A binder for Cgi121, a subunit of the EKC/KEOPS complex from core chlorophytes, faced a problem of mixed chemistry. The site was largely helical, with nonpolar side chains lying among acidic and basic ones, so any partner had to cover oily surface while accommodating charges of both signs.

The target sequence was: MEASIQRLEFEDFPGRTLTVLLFKDVTNSKELRELVMSGALQPECSLANAELVPSLLVLRVAAFKALLAQQRGALRTKSLHAEVVFNLAGSKHIPHPLDRFGINPGCRHLLAAPFDASPEEEAQLQGLIAGAPTPLAELPLLTDQQLLIKHLKVTPEELLVGSLADAMLMRSAGRDC

The starting design, a 63-residue minibinder, was: MSIIAEKLIKIFEKFYKKAKKKNKEDGKEFLKIYREIARHSEKFKSSLLKRFIRAQEEKLEIQ

Predicted complex (target, then binder):
């Protein structure tokens, strides 16, 4: 479904793109996680728990930070795609960020985000993920607010100032300060 | 510009000051991230935010 895919471009990284695919009711998360953990996932992409990514902007910033880290030779993870998921955590005090924000066997809704993907690679991912392609406009509706508040330790004071997505965005922007 | 956006901008200014206090490179990286946010957020497209980012980038380059 064309409305279920978006291709992001980055002004500071000409020629680089991030394809974003959203799937609901995924039934093969366990198998997908096994592929990620073994390094066998093809095409390479970031797989994130869509219930913990409250807006596309949050994902964009995580990807932008990964590109910055790659440019500096300073990736904290083994790959660019793992780095995106790592960056979603927003705090160095969050244990196991790849397990929490990445794919796990219980993930019901999934974001798949490959950098620099060909149309063939996009189609391969759509065939690999056993779920319903879903318009990205629905992403904020999929958020597990209580779980995200718990993982990020979002305070009531923060929610008086902005949304949960704002709180996550600020953690992502300020993590390495 | 909404009252909520103004409060969020002040929080970003606080993070920038904290990053710059740690070292000059962390300050520069934070400004790049903040600019990416401003480019792609309806909430943060305010000219006040863009002016803040530009002024801080110029200050780092002069120093």
């Amino acid at each position: 479904m064309e409305a279920s895919i978006q291709r992001l471009e980055f002004e500071d990284f000409p020629g680089r793109t991030l394809t974003v695919l959203l799937f609901k009711d995924v039934t093969n998360s366990k198998e997908l996680r096994e592929l990620v953990m073994s390094g066998a996932l093809q095409p390479e992409c970031s797989l994130a728990n869509a219930e913990l990514v409250p807006s596309l902007l949050v994902l964009r910033v995580a990807a932008f930070k990964a590109l910055l880290a790659q440019q500096r030779g300073a990736l904290r993870t083994k790959s660019l795609h793992a780095e995106v998921v790592f960056n979603l955590a927003g705090s160095k005090h969050i244990p196991h960020p790849l397990d929490r924000f990445g794919i796990n066997p219980g993930c019901r809704h999934l974001l798949a985000a490959p950098f620099d993907a060909s149309p063939e690679e996009e189609a391969q991912l759509q065939g690999l993920i056993a779920g319903a392609p879903t318009p990205l406009a629905e992403l904020p509706l999929l958020t597990d607010q209580q779980l995200l508040i718990k993982h990020l330790k979002v305070t009531p004071e923060e929610l008086l100032v902005g949304s949960l997505a704002d709180a996550m965005l600020m953690r992502s922007a300020g993590r390495d300060c | 510009m909404s009252i909520i956006a103004e409060k969020l901008i002040k929080i970003f200014e606080k993070f920038y000051k904290k990053a710059k206090k740690k070292n000059k490179e962390d300050g520069k990286e934070f400004l790049k991230i903040y600019r990416e946010i401003a480019r792609h957020s309806e909430k943060f497209k305010s000219s006040l935010l863009k002016r803040f980012i530009r002024a801080q980038e110029e200050k780092l380059e002069i120093q």

All structures and binding changes described here were predicted by computation, and none was observed experimentally.

## Candidate 1: positions 29 and 36

The first candidate changed glutamate 29 to threonine and glutamate 36 to asparagine in the binder's second helix. These acids had formed salt bridges with the target's Arg72 and Arg60, respectively. Relative to the starting design, the pair made the predicted interaction far weaker and was discarded. No reliable pose emerged, perhaps because neither neutral side chain could balance an arginine's charge.

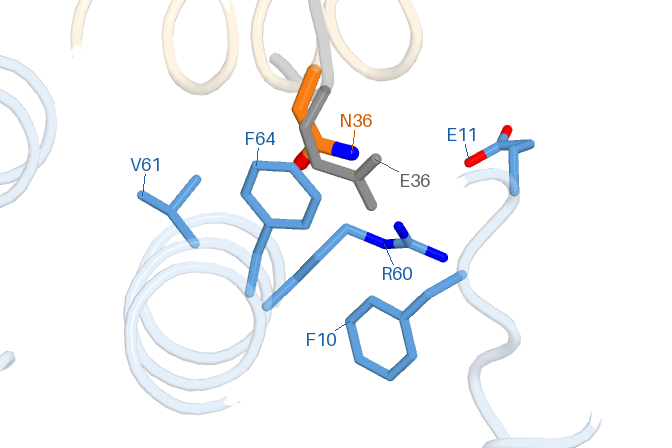
Glutamate 36 to asparagine near the target's Arg60 and Phe64, with the old side chain gray, the new one orange and target residues blue. These views use one predicted model apiece and draw its polar contacts as dashes; some don't hold up in repeat predictions, and the text doesn't count them.

## Candidate 2: positions 29, 36 and 41

The same salt-bridging acids were replaced, glutamate 29 to glycine and glutamate 36 to glutamine, along with serine 41 to arginine in a loop that grazed the target's Leu57. This variant lost much of its predicted affinity and was dropped. Its placement was again uncertain. Removing both acids was the shared feature, although their separate importance remained unknown.

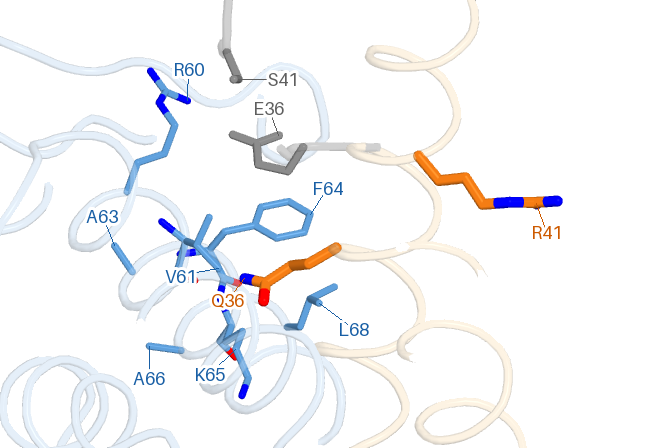
Glutamate 36 to glutamine and serine 41 to arginine, laid onto the earlier design's pose, with the target's Arg60, Val61 and Phe64.

## Candidate 3: positions 26 and 40

Next came aspartate 26 to asparagine and histidine 40 to asparagine. The aspartate had brushed the target's Asp176, while the histidine had packed against and hydrogen-bonded to its Arg60. Judged against the starting design, the modelled hold was neither firmer nor looser, and neither replacement was kept. Asn40 retained the packing without the hydrogen bond, suggesting that this bond contributed little.

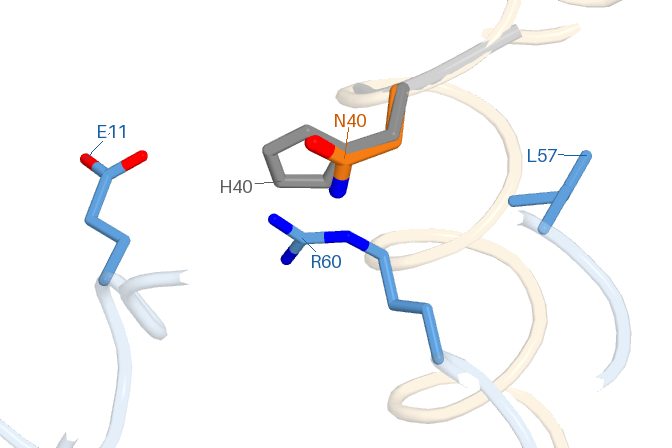
Histidine 40 to asparagine beside the target's Glu11, Leu57 and Arg60.

## Candidate 4: positions 12 and 15

Two first-helix rings that rested on the target's Met170 were exchanged, phenylalanine 12 to methionine and phenylalanine 15 to tyrosine. Predicted engagement remained steady, so the starting design stayed. Both new residues met Met170, and Tyr15 also reached the target's Gly174 and Arg175, gains possibly offset by packing lost elsewhere.

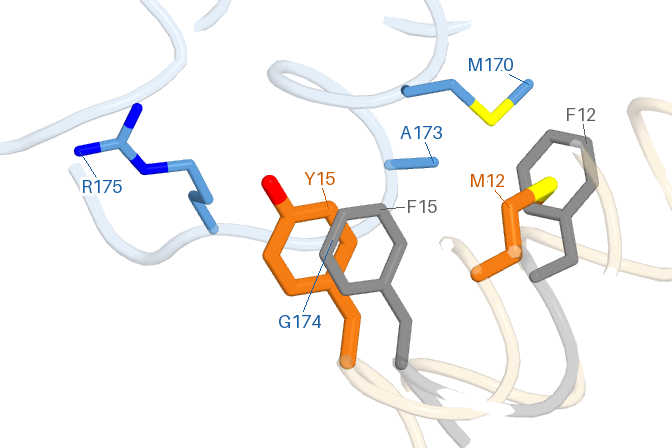
Phenylalanine 15 to tyrosine and phenylalanine 12 to methionine, with the target's Met170, Gly174 and Arg175.

## Candidate 5: positions 12 and 15

The same rings over the target's Met170 were changed, phenylalanine 12 to leucine and phenylalanine 15 to methionine. The computed interaction was about as strong as before, and the pair was not adopted. Both side chains still packed on Met170, so nonpolar bulk seemed sufficient there in the starting design.

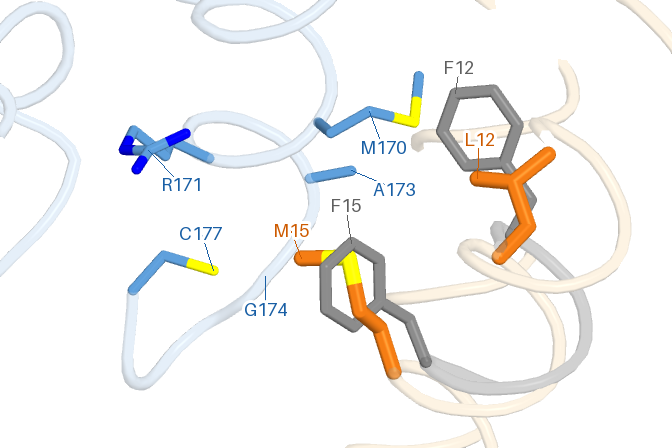
Phenylalanine 15 to methionine and phenylalanine 12 to leucine near the target's Met170 and Arg171.

## Candidate 6: positions 33, 45 and 48

This candidate combined isoleucine 33 to threonine, lysine 45 to arginine and leucine 48 to glutamate. Only the isoleucine had made steady contact, against the target's Phe64, Lys65 and Ala173. The variant gained predicted affinity and became the best design so far.

Thr33 kept Lys65 and Ala173 but released Phe64, while Arg45 and Glu48 made no lasting contact. In the first helix, Ile11 traded the target's Met170 for Glu157 and Glu158, and Phe15 reached its Arg171. The smaller, more polar threonine may have let the binder settle differently, but no replacement could be credited alone.

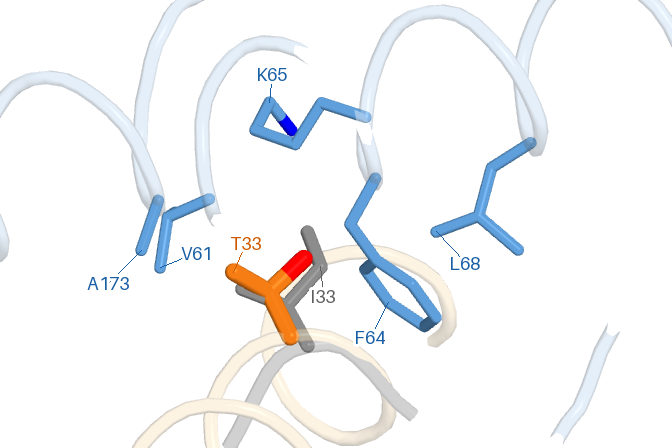
Isoleucine 33 to threonine among the target's Phe64, Lys65 and Ala173.

## Candidate 7: positions 25 and 44

Glutamate 25 to tryptophan was paired with phenylalanine 44 to proline. The glutamate had skimmed the target's Arg72, and the phenylalanine had packed from a loop onto its Asp166 and Met170. The predicted hold was looser than that of the best design so far, which was retained. Trp25 only grazed the target's Cys177 and Pro44 had no steady partner, so lost aromatic packing was a plausible cost.

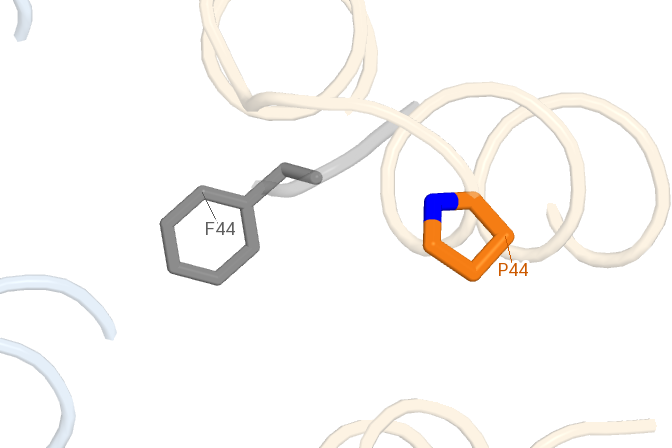
Phenylalanine 44 to proline, with the old binder laid onto the new pose and no target residue near enough to draw.

## Candidate 8: positions 8 and 29

Here the replacements were leucine 8 to methionine and glutamate 29 to aspartate. The leucine had lightly touched the target's Val161; the glutamate had bridged to its Lys65 and Arg72 and packed on Leu68. Predicted engagement intensified, and this became the best design so far.

Asp29 gave up Lys65 but kept Arg72 and Leu68, preserving the charge that threonine and glycine had lacked. Met8 merely brushed Val161 and Met170. However, the binder's Ile11 now packed on both, and its Phe44 gained the target's Leu169. Fuller nonpolar burial may explain the improvement, whichever replacement caused it.

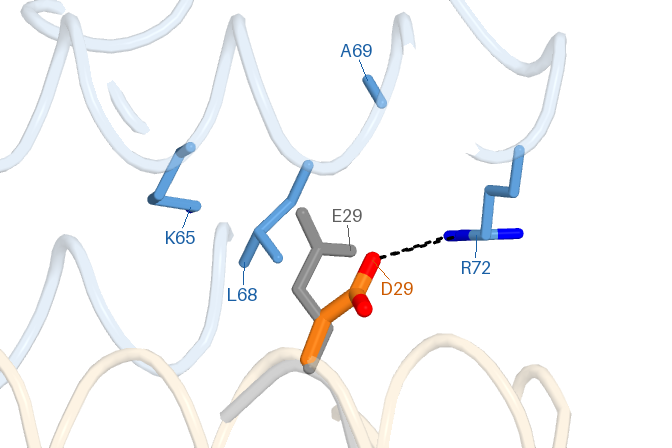
Glutamate 29 to aspartate beside the target's Lys65, Leu68 and Arg72.

## Candidate 9: positions 7, 11 and 25

This candidate carried lysine 7 to valine, isoleucine 11 to lysine and glutamate 25 to glutamine. On the target, Lys7 had touched Val161, Ile11 had spanned Glu157, Glu158, Val161 and Met170, and Glu25 had rested on Arg72. The predicted interaction was weaker, and the set was rejected. Val7 and Gln25 kept their partners, but Lys11 lost Glu157 and Val161 and lay near the target's Arg171, which probably repelled it.

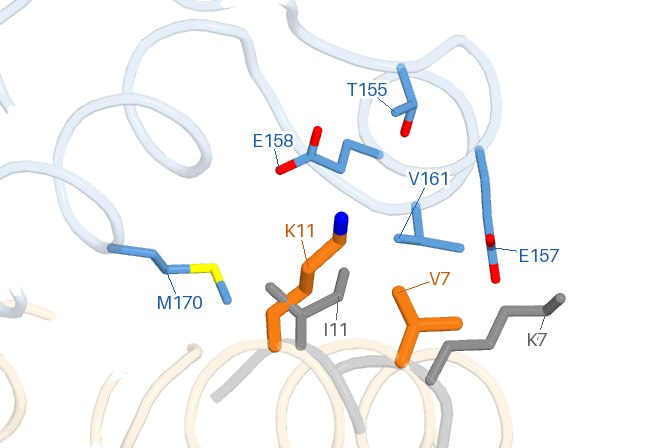
Isoleucine 11 to lysine and lysine 7 to valine, with the target's Glu157, Glu158, Val161 and Met170.

## Candidate 10: positions 4, 15 and 25

Isoleucine 4 to glutamate, phenylalanine 15 to leucine and glutamate 25 to glutamine altered residues that had packed, respectively, on the target's Val161, its Met170 and Arg171, and its Arg72. The variant lost computed affinity and was set aside. Glu4 made no steady contact, Leu15 reached only Met170, and the binder's Ile11 lost packing, together suggesting a less securely seated first helix.

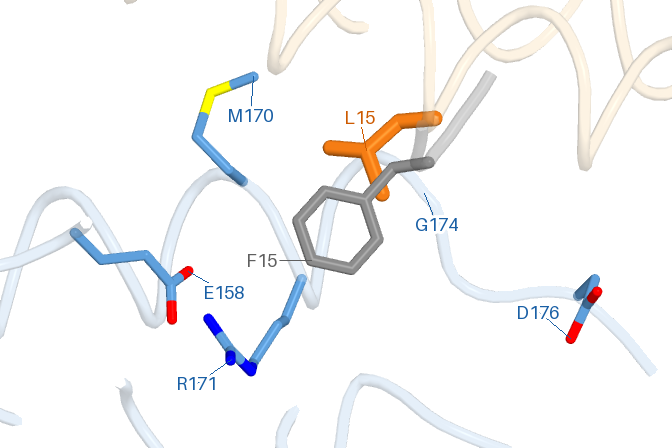
Phenylalanine 15 to leucine near the target's Met170 and Arg171.

## Candidate 11: positions 15, 32 and 52

Phenylalanine 15 to leucine recurred with lysine 32 to methionine and phenylalanine 52 to leucine. Phe15 had covered the target's Met170 and Arg171, Lys32 had lain along its Phe64 and Leu68, and Phe52 had no steady partner. Judged against the best design so far, the modelled hold was looser, and nothing was carried forward. Met32 kept both partners and added the target's Asp12, whereas Leu15 scarcely touched the target, making it the likelier cause.

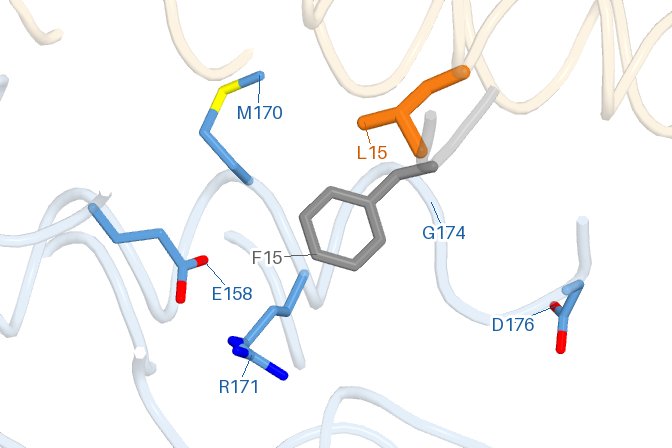
Phenylalanine 15 to leucine, with the target's Met170, Arg171 and Gly174.

## Candidate 12: positions 11 and 32

Isoleucine 11 to lysine was combined with lysine 32 to methionine, affecting packing around the target's Val161 and Phe64, respectively. Predicted engagement faded, and the pair was dropped. Lys11 formed a salt bridge with the target's Glu158, yet again left Val161 and approached Arg171. The ion pair apparently did not repay the lost packing, though Met32 may have shared responsibility.

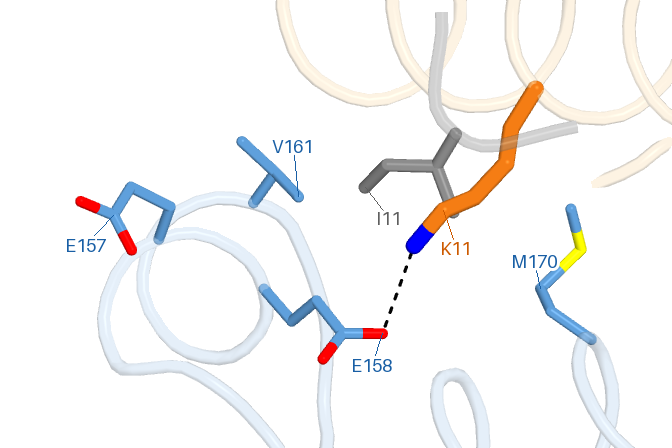
Isoleucine 11 to lysine among the target's Glu157, Glu158, Val161 and Met170.

## Candidate 13: positions 15 and 30

Phenylalanine 15 to tyrosine accompanied phenylalanine 30 to arginine. The former had lain on the target's Met170 and Arg171, the latter on its Ala173 and Gly174. The modelled interaction weakened, and both phenylalanines stayed. Tyr15 only brushed the target's Glu158, and Arg30 hardly met the old partners. Since tyrosine had been tolerated in the starting design, the loss might reflect the changed background, or a charged arginine facing surface with no opposite charge.

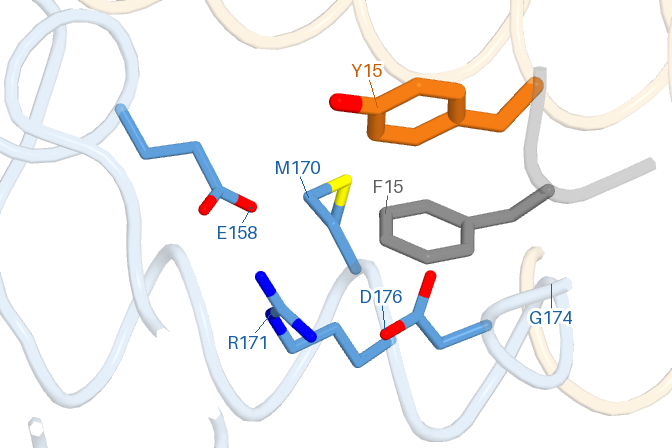
Phenylalanine 15 to tyrosine, with the target's Glu158, Met170 and Arg171.

## Candidate 14: positions 15 and 25

Phenylalanine 15 to leucine and glutamate 25 to glutamine were tested as a pair, at the contacts with the target's Met170, Arg171 and Arg72. The variant lost predicted affinity and was discarded. Leu15 fell short of Arg171, and although Gln25 still touched Arg72, the binder's Asp26 lost its salt bridge there. The pair was thus costly without candidate 10's replacement at position 4.

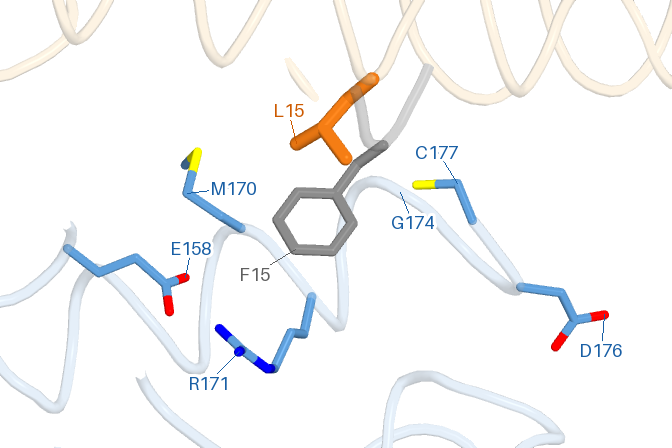
Phenylalanine 15 to leucine beside the target's Met170, Arg171 and Cys177.

## Candidate 15: positions 26 and 43

Aspartate 26 to phenylalanine and lysine 43 to tyrosine replaced residues that formed salt bridges with the target's Arg72 and Asp166, respectively. The computed hold was far looser, and neither was kept. Phe26 packed on the target's Gly174 and Asp176, while Tyr43 packed on Val161, Gly162 and Asp166 and hydrogen-bonded to the Val161 backbone. These contacts seemingly could not substitute for charge pairing.

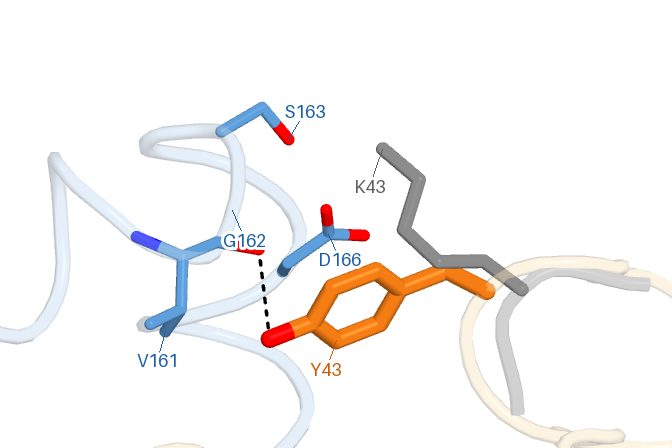
Lysine 43 to tyrosine near the target's Val161, Gly162 and Asp166.

## Candidate 16: positions 12, 15 and 25

The replacements were phenylalanine 12 to histidine, phenylalanine 15 to tryptophan and glutamate 25 to threonine. Both rings had covered the target's Met170, and the glutamate had touched its Arg72. Predicted engagement declined, so the best design so far stood. His12 and Thr25 kept their partners, but Trp15 held Arg171 without Met170, perhaps leaving the methionine with poorer, more polar cover.

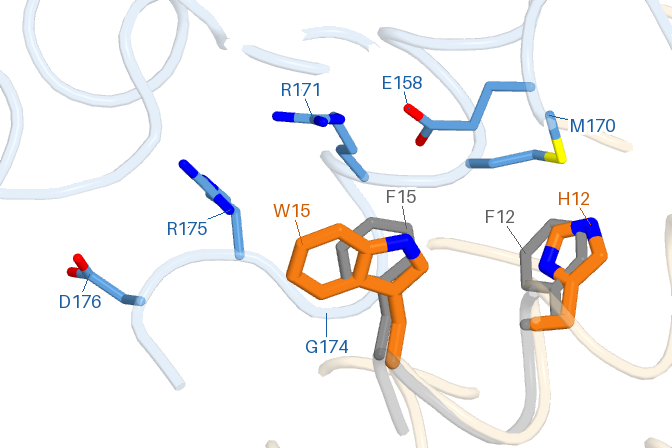
Phenylalanine 15 to tryptophan and phenylalanine 12 to histidine, with the target's Met170 and Arg171.

## Candidate 17: positions 19 and 39

Alanine 19 to lysine was joined by arginine 39 to aspartate. The alanine had no steady partner, whereas the arginine had bridged to the target's Glu11 and Asp12. The predicted interaction became far weaker, and the candidate was rejected. The binder shifted, with Asp39 disengaged and Lys19 just touching the target's Asp176. Reversing the charge beside an acidic loop probably turned attraction into repulsion.

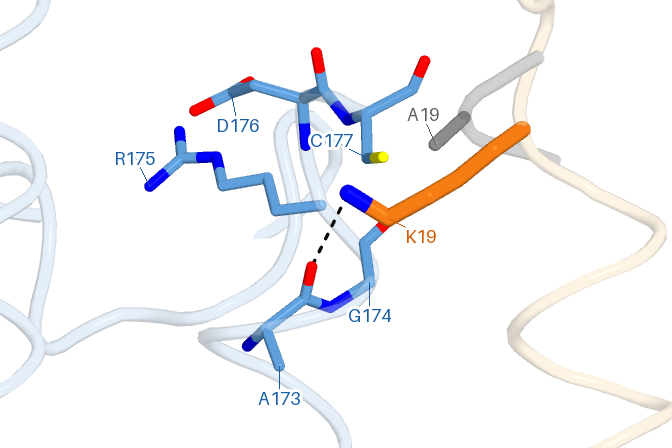
Alanine 19 to lysine near the target's Asp176 and Cys177.

## Candidate 18: positions 7, 15 and 25

Lysine 7 to valine, at the contact with the target's Val161, was combined with phenylalanine 15 to leucine and glutamate 25 to glutamine, facing its Met170 and Arg72. This variant lost modelled affinity and was not retained. Val7 additionally reached the target's Glu157, but Leu15 made only glancing contacts and the binder's Asp26 again lost Arg72. The valine evidently did not rescue candidate 14's pair.

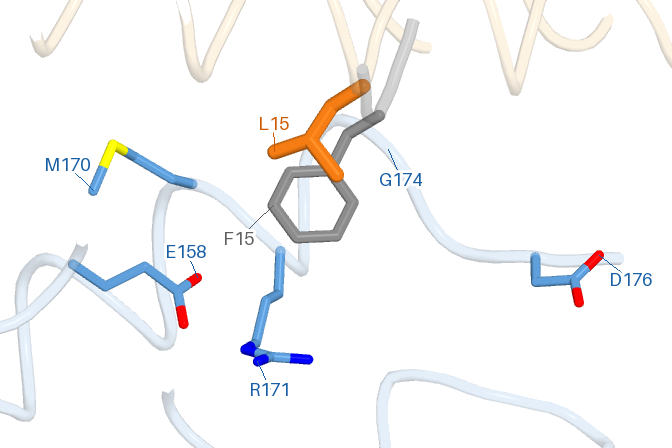
Phenylalanine 15 to leucine, with the target's Glu158, Met170, Arg171 and Gly174.

## Candidate 19: positions 10 and 44

Lysine 10 to glutamate was paired with phenylalanine 44 to valine. The lysine had grazed the target's Glu157, and the ring had packed on its Asp166, Leu169 and Met170. The predicted hold was far looser, and the pair was discarded. Neither new residue made steady contact, and the binder's Ile4 and Lys7 left the target's Val161. Valine, like proline, probably lacked the ring's reach, while Glu10 may have been repelled by Glu157.

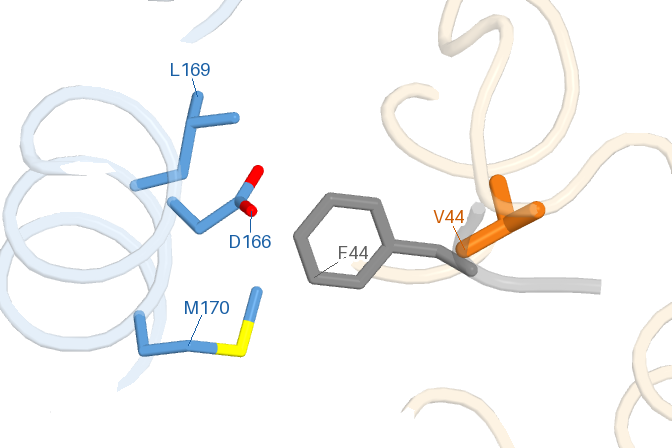
Phenylalanine 44 to valine beside the target's Asp166, Leu169 and Met170.

## What the target wanted from a binder

Candidate 8 was the best design overall, with a confidently modelled interface and far stronger predicted binding than the start. It carried Met8, Asp29, Thr33, Arg45 and Glu48.

Its sequence was: MSIIAEKMIKIFEKFYKKAKKKNKEDGKDFLKTYREIARHSEKFRSSELKRFIRAQEEKLEIQ

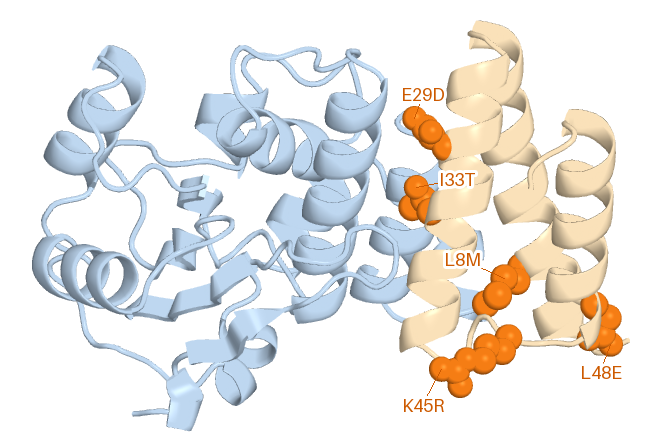
The final complex, with the target pale blue, the binder pale orange and side chains differing from the start as orange spheres.

The predictions favored nonpolar cover for the target's Val161, Leu169 and Met170, supplied by the binder's Ile4, Ile11, Phe12, Phe15, Ile37 and Phe44, with Phe30 over the target's Ala173 and Gly174. Position 15 was tolerant at first, but every later variant that changed it fared worse. The small, polar Thr33 appeared well accommodated.

Around this packing, the predictions favored complementary charges: binder acids at positions 26 and 29 for the target's Arg72 and at 36 for Arg60, and bases at 39 for Glu11 and Asp12 and at 43 for Asp166. They argued against removing these charges in pairs, reversing the one at 39, placing charge at 11 or 30, shrinking the ring at 44 or replacing Glu25. Because replacements always came in groups, each preference remained an inference.